Designing an antibody against a nucleotide pyrophosphohydrolase

How can an antibody grip a surface that mixes greasy helical patches, acidic side chains and exposed loop backbone? This site on a nucleotide pyrophosphohydrolase poses that problem: nonpolar groups favor burial, while polar groups need new partners when they give up water. All structures here are computer models, and their effects on binding are predicted rather than measured.

The target sequence is: MRHYGELEALVIAWAAQKGILENGTPRAQAMKTWEETDELITAIENDNREEVIDALGDILVTIIIQAEMQGLKLVDCLESAYNVIAKRTGKMVDGQFVKDK

The starting antibody Fv is: VH: EVQLQESGPSLVKPSQTLSLTCSVTGDSITNKFWSWIRKFPGNKLEYMGYINFDGRTYYHPSLKSRISITRDTSKNQYYLQLNSVTTEDTATYYCASQFSFVWGAGTTVTVSS VL: DIVLTQSPATLSVTPGDSVSLSCRASQSVELSLHWYQQKSHESPRLLIKYASIRNSGIPSRFSGSGSGTDFTLSINSVETEDFGMYFCQQSYSKPYTFGGGTKLEIK

Backbone model:
Amino acid sequence: MRHYGELEALVIAWAAQKGILENGTPRAQAMKTWEETDELITAIENDNREEVIDALGDILVTIIIQAEMQGLKLVDCLESAYNVIAKRTGKMVDGQFVKDK
Amino acid sequence: EVQLQESGPSLVKPSQTLSLTCSVTGDSITNKFWSWIRKFPGNKLEYMGYINFDGRTYYHPSLKSRISITRDTSKNQYYLQLNSVTTEDTATYYCASQFSFVWGAGTTVTVSS
Amino acid sequence: DIVLTQSPATLSVTPGDSVSLSCRASQSVELSLHWYQQKSHESPRLLIKYASIRNSGIPSRFSGSGSGTDFTLSINSVETEDFGMYFCQQSYSKPYTFGGGTKLEIK
Repeated sequence: MRHYGELEALVIAWAAQKGILENGTPRAQAMKTWEETDELITAIENDNREEVIDALGDILVTIIIQAEMQGLKLVDCLESAYNVIAKRTGKMVDGQFVKDK
Repeated sequence: EVQLQESGPSLVKPSQTLSLTCSVTGDSITNKFWSWIRKFPGNKLEYMGYINFDGRTYYHPSLKSRISITRDTSKNQYYLQLNSVTTEDTATYYCASQFSFVWGAGTTVTVSS
Repeated sequence: DIVLTQSPATLSVTPGDSVSLSCRASQSVELSLHWYQQKSHESPRLLIKYASIRNSGIPSRFSGSGSGTDFTLSINSVETEDFGMYFCQQSYSKPYTFGGGTKLEIK
């Protein structure tokens, strides 16, 4: 099992090799993230463990590529989000965390 | 297939503003990142900054107070403005595509009295 | 700022020799390291992107290797058209930076 940072770098290089960074657009890449999320929902509804694993990986691949397209480090985006959620309060409602007003 | 061409003055006086235009063909500037890079005498290269697909910019910290990168999507052009130039700004200026790694031919700008 | 140190500064060779050019980063840039060639009076030409991916149209005698902090551009059997300046560039962390260059010249 390779370390996450190594896999992230390999995904970026793969995207470059395939021409995704050169010929893709940030908008089109965001649509790919949406498509993979839809596939995850389908995999959950079908109780298909193998497809859940694939969809989670594919979502992450699309997000890694998007960050590179934006000139961002994905870890910085995650740190920014974590700094917000670390202060968040709320409770569980119907299987989802609902933040306080 | 993407082609970039710089245009602007070859001579600028100290304290004036350097203004350059990059004309892009073969792609829309609303699809990608578009950069300015300069090469000083002595072969030192400096990445000056970029304008991305939605018009947001990034500038090298050492230039932040005097650089501006803008665009005109209807002309498919983007621009460099560098205020308060000195002789140390003498360089060859290139426009470039961030992920296609395509560079324009470059334009040499001399800052001199 | 990530400093890229290229060595040697100048490399004098005879056509037909095989050479290696070094680029060392002051901290990890993972695979986000690119190699350019610049001949006199020309703009830079991308040779290798993301450490090891040869750009379209670049002869197979050019290859790149490395990751993290230590990178190598290799030229197998140098041709007369290969003489010029070689730069590495990182796009891992802003500000993006270039190495100081290696001049490849005829012995």

Numbering runs sequentially along each chain. Residues marked heavy-chain or light-chain belong to the antibody, and each mutant is built from and compared with the best design so far.

1. What do heavy-chain F33W and F99V do together? The predicted effect is negative. In CDR-H1, tryptophan keeps phenylalanine's packing on target Gln70 and Gly71 and hydrogen-bonds to the Met69 backbone. In CDR-H3, valine loses the old ring's contacts with target Leu21, Glu68 and Met69, probably because it is too short. The starting design stays.

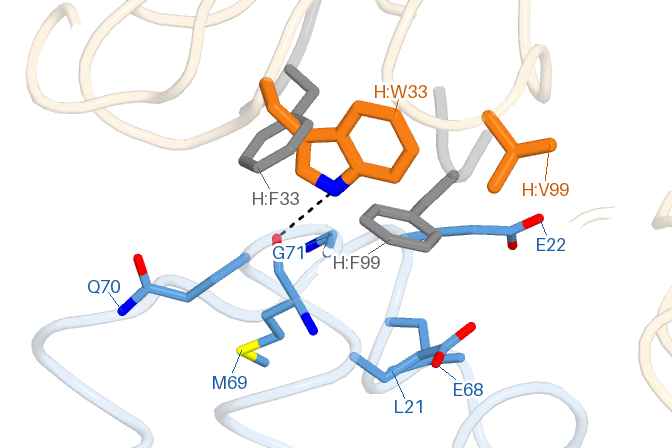
Heavy-chain F33W and F99V near target Leu21 and Glu68 to Gly71, with old side chains gray, new ones orange and target residues blue. The close-ups each come from a single predicted structure, whose polar contacts are dashed; the text counts only contacts that most of the models share.

2. How does a mutant with heavy-chain K32R and F99W fare? The predicted effect is neutral. Arginine in CDR-H1 keeps lysine's hydrogen bond to the target Glu22 backbone but not its packing. Tryptophan still lies against target Glu68 and Met69, exchanging the Leu21 contact for a bond to the Met69 backbone. Gains and losses may cancel, and neither swap is kept.

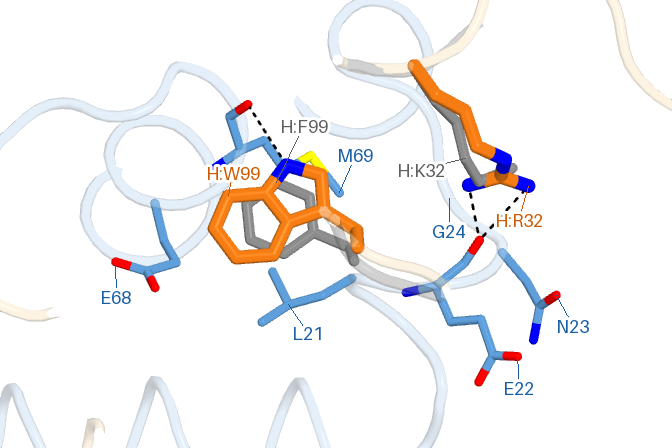
Heavy-chain K32R and F99W beside target Leu21, Glu22, Glu68 and Met69.

3. What follows from heavy-chain F33G with light-chain Y50H? The predicted effect is strongly negative. The phenylalanine had covered target Met69 to Gly71, while the CDR-L2 tyrosine lay against Ile12, Ala13, Ala16 and Leu21 and hydrogen-bonded to Glu68. Shrinking both plausibly removes too much nonpolar surface, but the mutant cannot be placed reliably on the target, so its contacts are unknown.

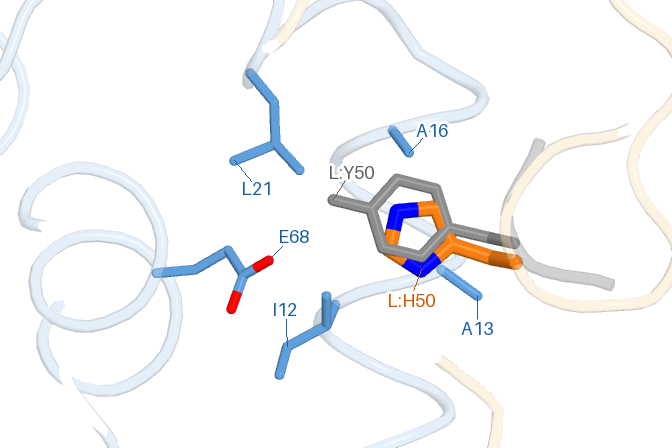
Light-chain Y50H with target Ile12, Ala13, Ala16, Leu21 and Glu68.

4. Suppose heavy-chain F33W is paired with heavy-chain S100P? Again the predicted effect is strongly negative, and no dependable binding arrangement emerges. Tryptophan enlarges the ring facing target Met69 to Gly71, and proline replaces a CDR-H3 serine that touched Glu22. Proline's rigid backbone may distort that loop, though its share is not isolated.

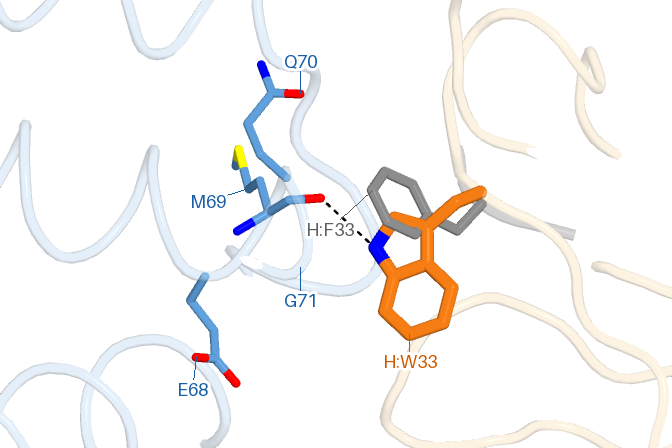
Heavy-chain F33W near target Glu68 to Gly71.

5. What about heavy-chain S100G with light-chain Y92H? The predicted effect is positive, and this becomes the best design so far. Glycine gives up serine's contact with target Glu22, and the CDR-L3 histidine only grazes Lys73, where tyrosine had packed. Heavy-chain Phe99 also leaves target Leu21 and Met69. However, heavy-chain Tyr50 now rests on target Gly71 and hydrogen-bonds to the Gln70 and Gly71 backbone. The smaller residues may let the antibody settle differently.

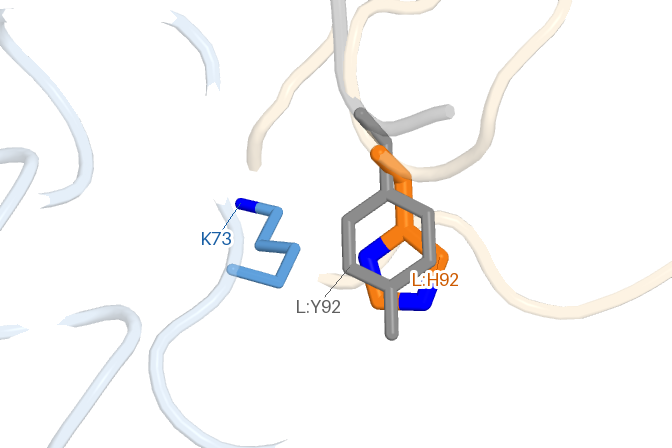
Light-chain Y92H beside target Lys73.

6. How do heavy-chain F33L and F53M compare with that design? They have a large negative predicted effect. Methionine in CDR-H2 preserves phenylalanine's packing on target Pro26 and Gln70, but leucine merely brushes Met69 to Gly71. Heavy-chain Tyr50 also loses its bond to target Gln70 and its packing on Gly71. A branched side chain seems a poor substitute for a flat ring here.

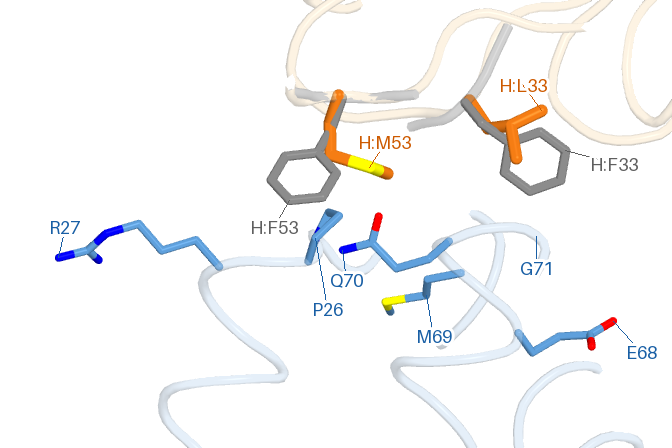
Heavy-chain F33L and F53M with target Pro26 and Met69 to Gly71.

7. What happens with heavy-chain K32R and F99Y? This pair has a positive predicted effect and is carried forward. Lysine bonded to and packed on target Glu22; arginine, with more hydrogen-bond donors, reaches the backbone of both Glu22 and Gly24. Tyrosine keeps phenylalanine's packing on target Glu68 and adds a hydrogen bond to it. Either new bond could contribute.

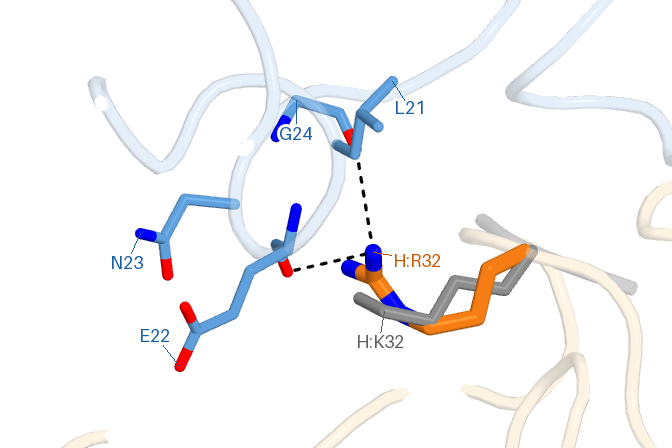
Heavy-chain K32R alongside target Leu21 to Gly24.

8. Where do heavy-chain N52R and R56Y, both in CDR-H2, lead? The predicted effect is sharply negative. Asparagine hydrogen-bonded to the target Gln70 backbone; arginine still packs on Gln70 but bonds to its side chain instead. Heavy-chain Tyr50 loses its own bond to that backbone, perhaps displaced by the longer neighbor. Position 56 makes no lasting contact before or after.

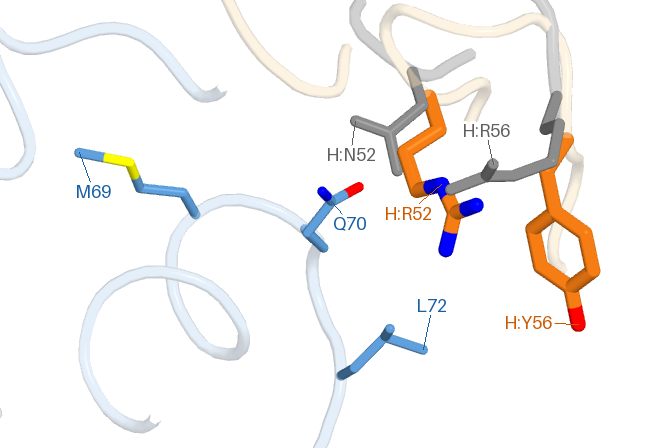
Heavy-chain N52R and R56Y near target Met69, Gln70 and Leu72.

9. What comes of heavy-chain Y99F with light-chain E30Y? The predicted effect is about nil, so neither is kept. Phenylalanine still packs on target Glu68 but cannot hydrogen-bond to it. In CDR-L1, tyrosine removes a negative charge near target Glu8 and extends the packing from Ala9 to Gly5 and Glu6. A loss may offset a gain, or both may matter little.

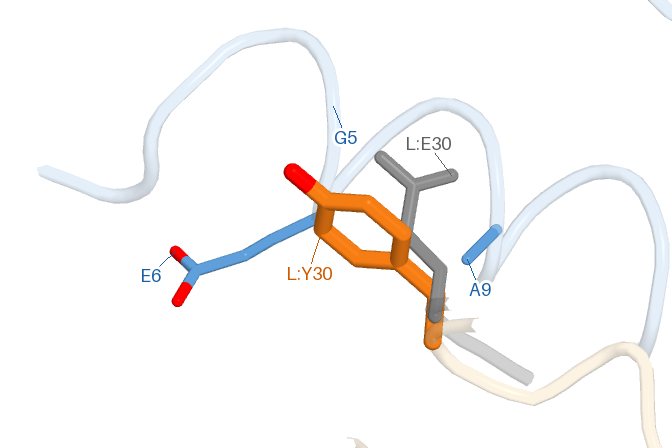
Light-chain E30Y with target Gly5, Glu6 and Ala9.

10. How does the antibody respond to heavy-chain N31E and light-chain I53F? The result is a strongly negative predicted effect. Glutamate in CDR-H1 touches target Thr25, as asparagine did. Phenylalanine in CDR-L2 keeps isoleucine's contacts with target Ala13 and Gln17 but loses Ala16. So small a contact change does not explain the drop, although added negative charge near an acidic surface could play a part.

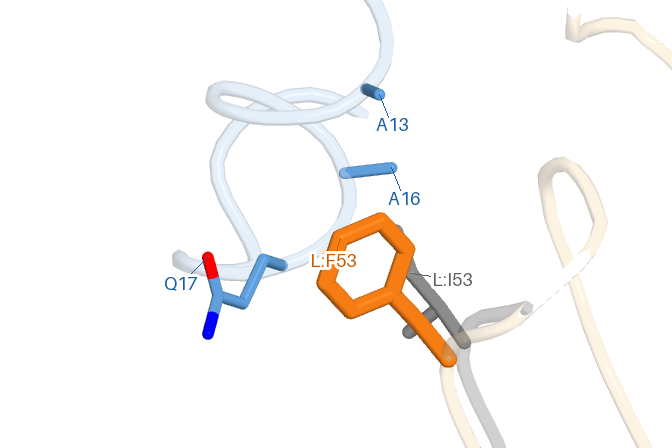
Light-chain I53F beside target Ala13, Ala16 and Gln17.

11. What if heavy-chain R32K accompanies heavy-chain Y50S? The predicted effect is negative. Lysine regains packing on target Glu22 and keeps the backbone bond there, but loses the one to Gly24. Serine in CDR-H2 has a hydroxyl like tyrosine, yet apparently lacks the reach: the bonds to target Gln70 and Gly71 disappear, along with the packing.

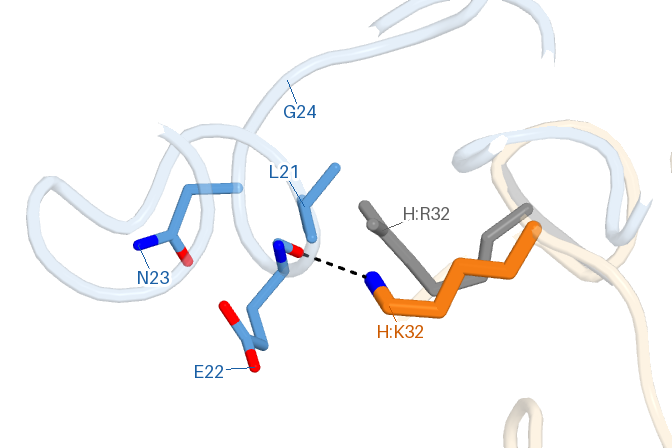
Heavy-chain R32K alongside target Leu21 to Gly24.

12. What is the result of heavy-chain F33Y plus F53R? The predicted effect is heavily negative. The two phenylalanines had covered target Pro26 and Met69 to Gly71, and the mutant's position is too uncertain to read new contacts. Burying a hydroxyl and a charge where nonpolar rings sat could be costly.

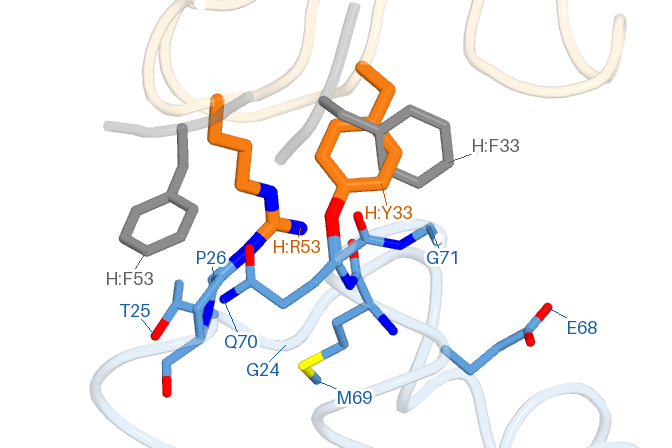
Heavy-chain F33Y and F53R with target Pro26 and Met69 to Gly71.

13. And heavy-chain F33Y with heavy-chain Y99R? Here the predicted effect is negative. Tyrosine at 33 preserves the packing on target Met69 to Gly71, and the heavy-chain Thr30 backbone gains a bond to target Arg27. Arginine at 99 might be expected to pair with target Glu68, yet it loses tyrosine's bond and packing and finds no stable partner. Opposite charge alone appears insufficient.

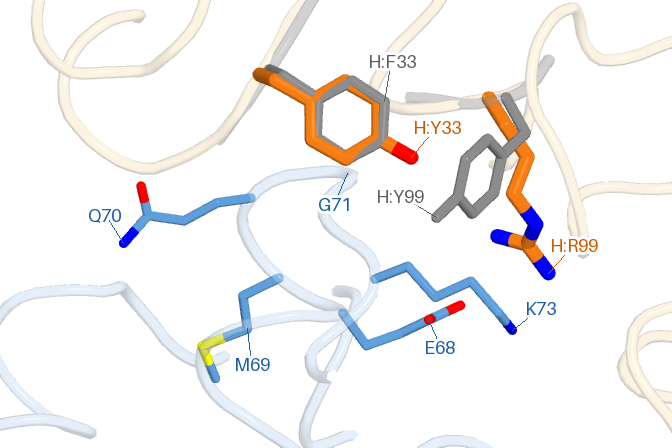
Heavy-chain F33Y and Y99R near target Glu68 to Gly71 and Lys73.

14. What do light-chain S32T and S91H bring? Their predicted effect is negative. Both serines hydrogen-bonded to target Lys73, the CDR-L3 one through its backbone. Threonine in CDR-L1 loses contact, and histidine only skims target Glu68. Heavy-chain Tyr99 shifts its bond to the target Glu68 backbone, and new packing on Gly71 and Glu22 seemingly fails to compensate. Space around Lys73 may be tight.

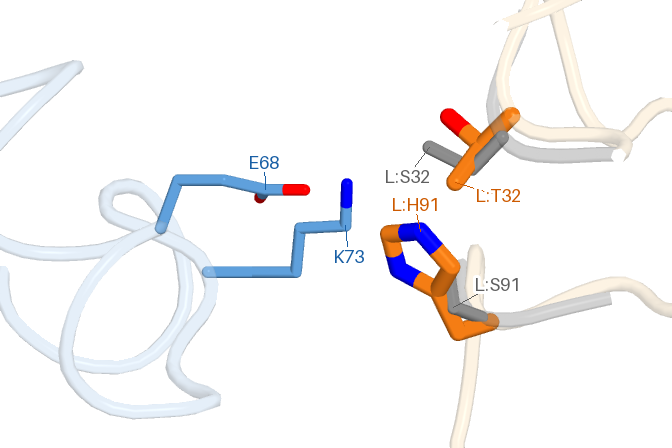
Light-chain S32T and S91H with target Glu68 and Lys73.

15. How do heavy-chain F33V and light-chain Y96D turn out? The predicted effect is large and negative. Of phenylalanine's three target partners, valine retains only Gln70. Aspartate in CDR-L3, a poor hydrogen-bond donor, loses tyrosine's bond to the target Gly71 backbone. Heavy-chain Tyr50 and Tyr99 lose bonds to target Gln70 and Glu68 too, suggesting that these neighboring contacts support one another.

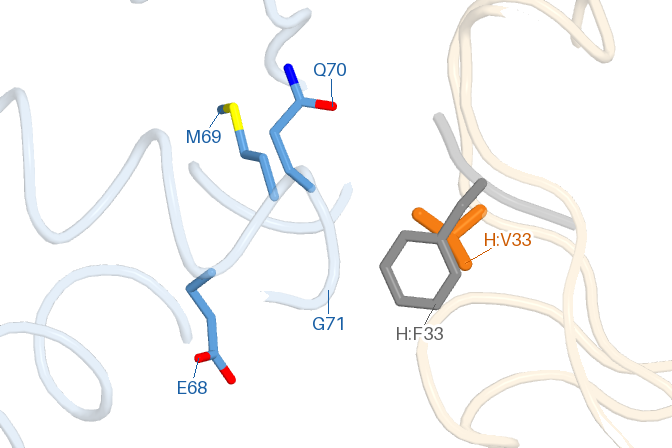
Heavy-chain F33V near target Glu68 to Gly71.

The best design overall is mutant 7, carrying heavy-chain K32R, F99Y and S100G and light-chain Y92H. It is predicted to be far better than the start, with moderate confidence in its modelled interface.

Its sequence is: VH: EVQLQESGPSLVKPSQTLSLTCSVTGDSITNRFWSWIRKFPGNKLEYMGYINFDGRTYYHPSLKSRISITRDTSKNQYYLQLNSVTTEDTATYYCASQYGFVWGAGTTVTVSS VL: DIVLTQSPATLSVTPGDSVSLSCRASQSVELSLHWYQQKSHESPRLLIKYASIRNSGIPSRFSGSGSGTDFTLSINSVETEDFGMYFCQQSHSKPYTFGGGTKLEIK

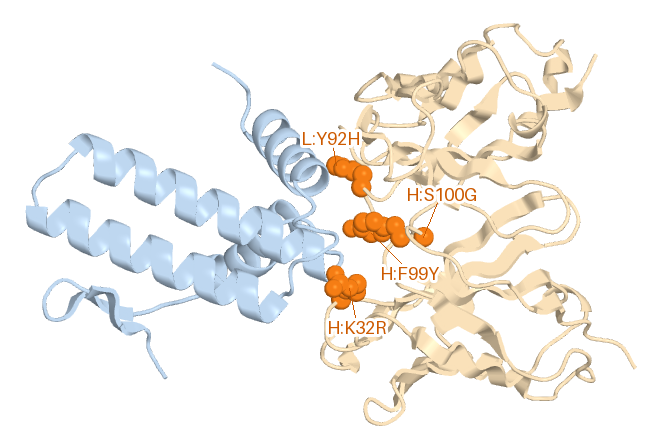
The whole final complex, with the target pale blue, the antibody pale orange and side chains that differ from the start as orange spheres.

What does this target want from a binder? Because every mutant carries two swaps, single-position preferences are inferences. The predictions favor aromatic packing and backbone hydrogen bonds along target Glu68 to Gly71: heavy-chain Phe33 and Phe53 supply the rings, while heavy-chain Tyr50 and Asn52 and light-chain Tyr96 supply the bonds. Heavy-chain 99 suits an aromatic residue against target Glu68, and heavy-chain 32 a long donor such as arginine for the Glu22 and Gly24 backbone. Light-chain Tyr50 and Ile53 cover the nonpolar helix face around target Ala13 and Ala16, and light-chain Ser32 and Ser91 hold Lys73. Heavy-chain Gly100 and light-chain His92 are favored as a pair despite making little contact.

The predictions argue against replacing heavy-chain Phe33, since every mutant that does so fares worse. They also disfavor shortening the hydrogen-bonding tyrosines, enlarging the two serines, and introducing charges at heavy-chain 31, 52, 53 or 99 or light-chain 96.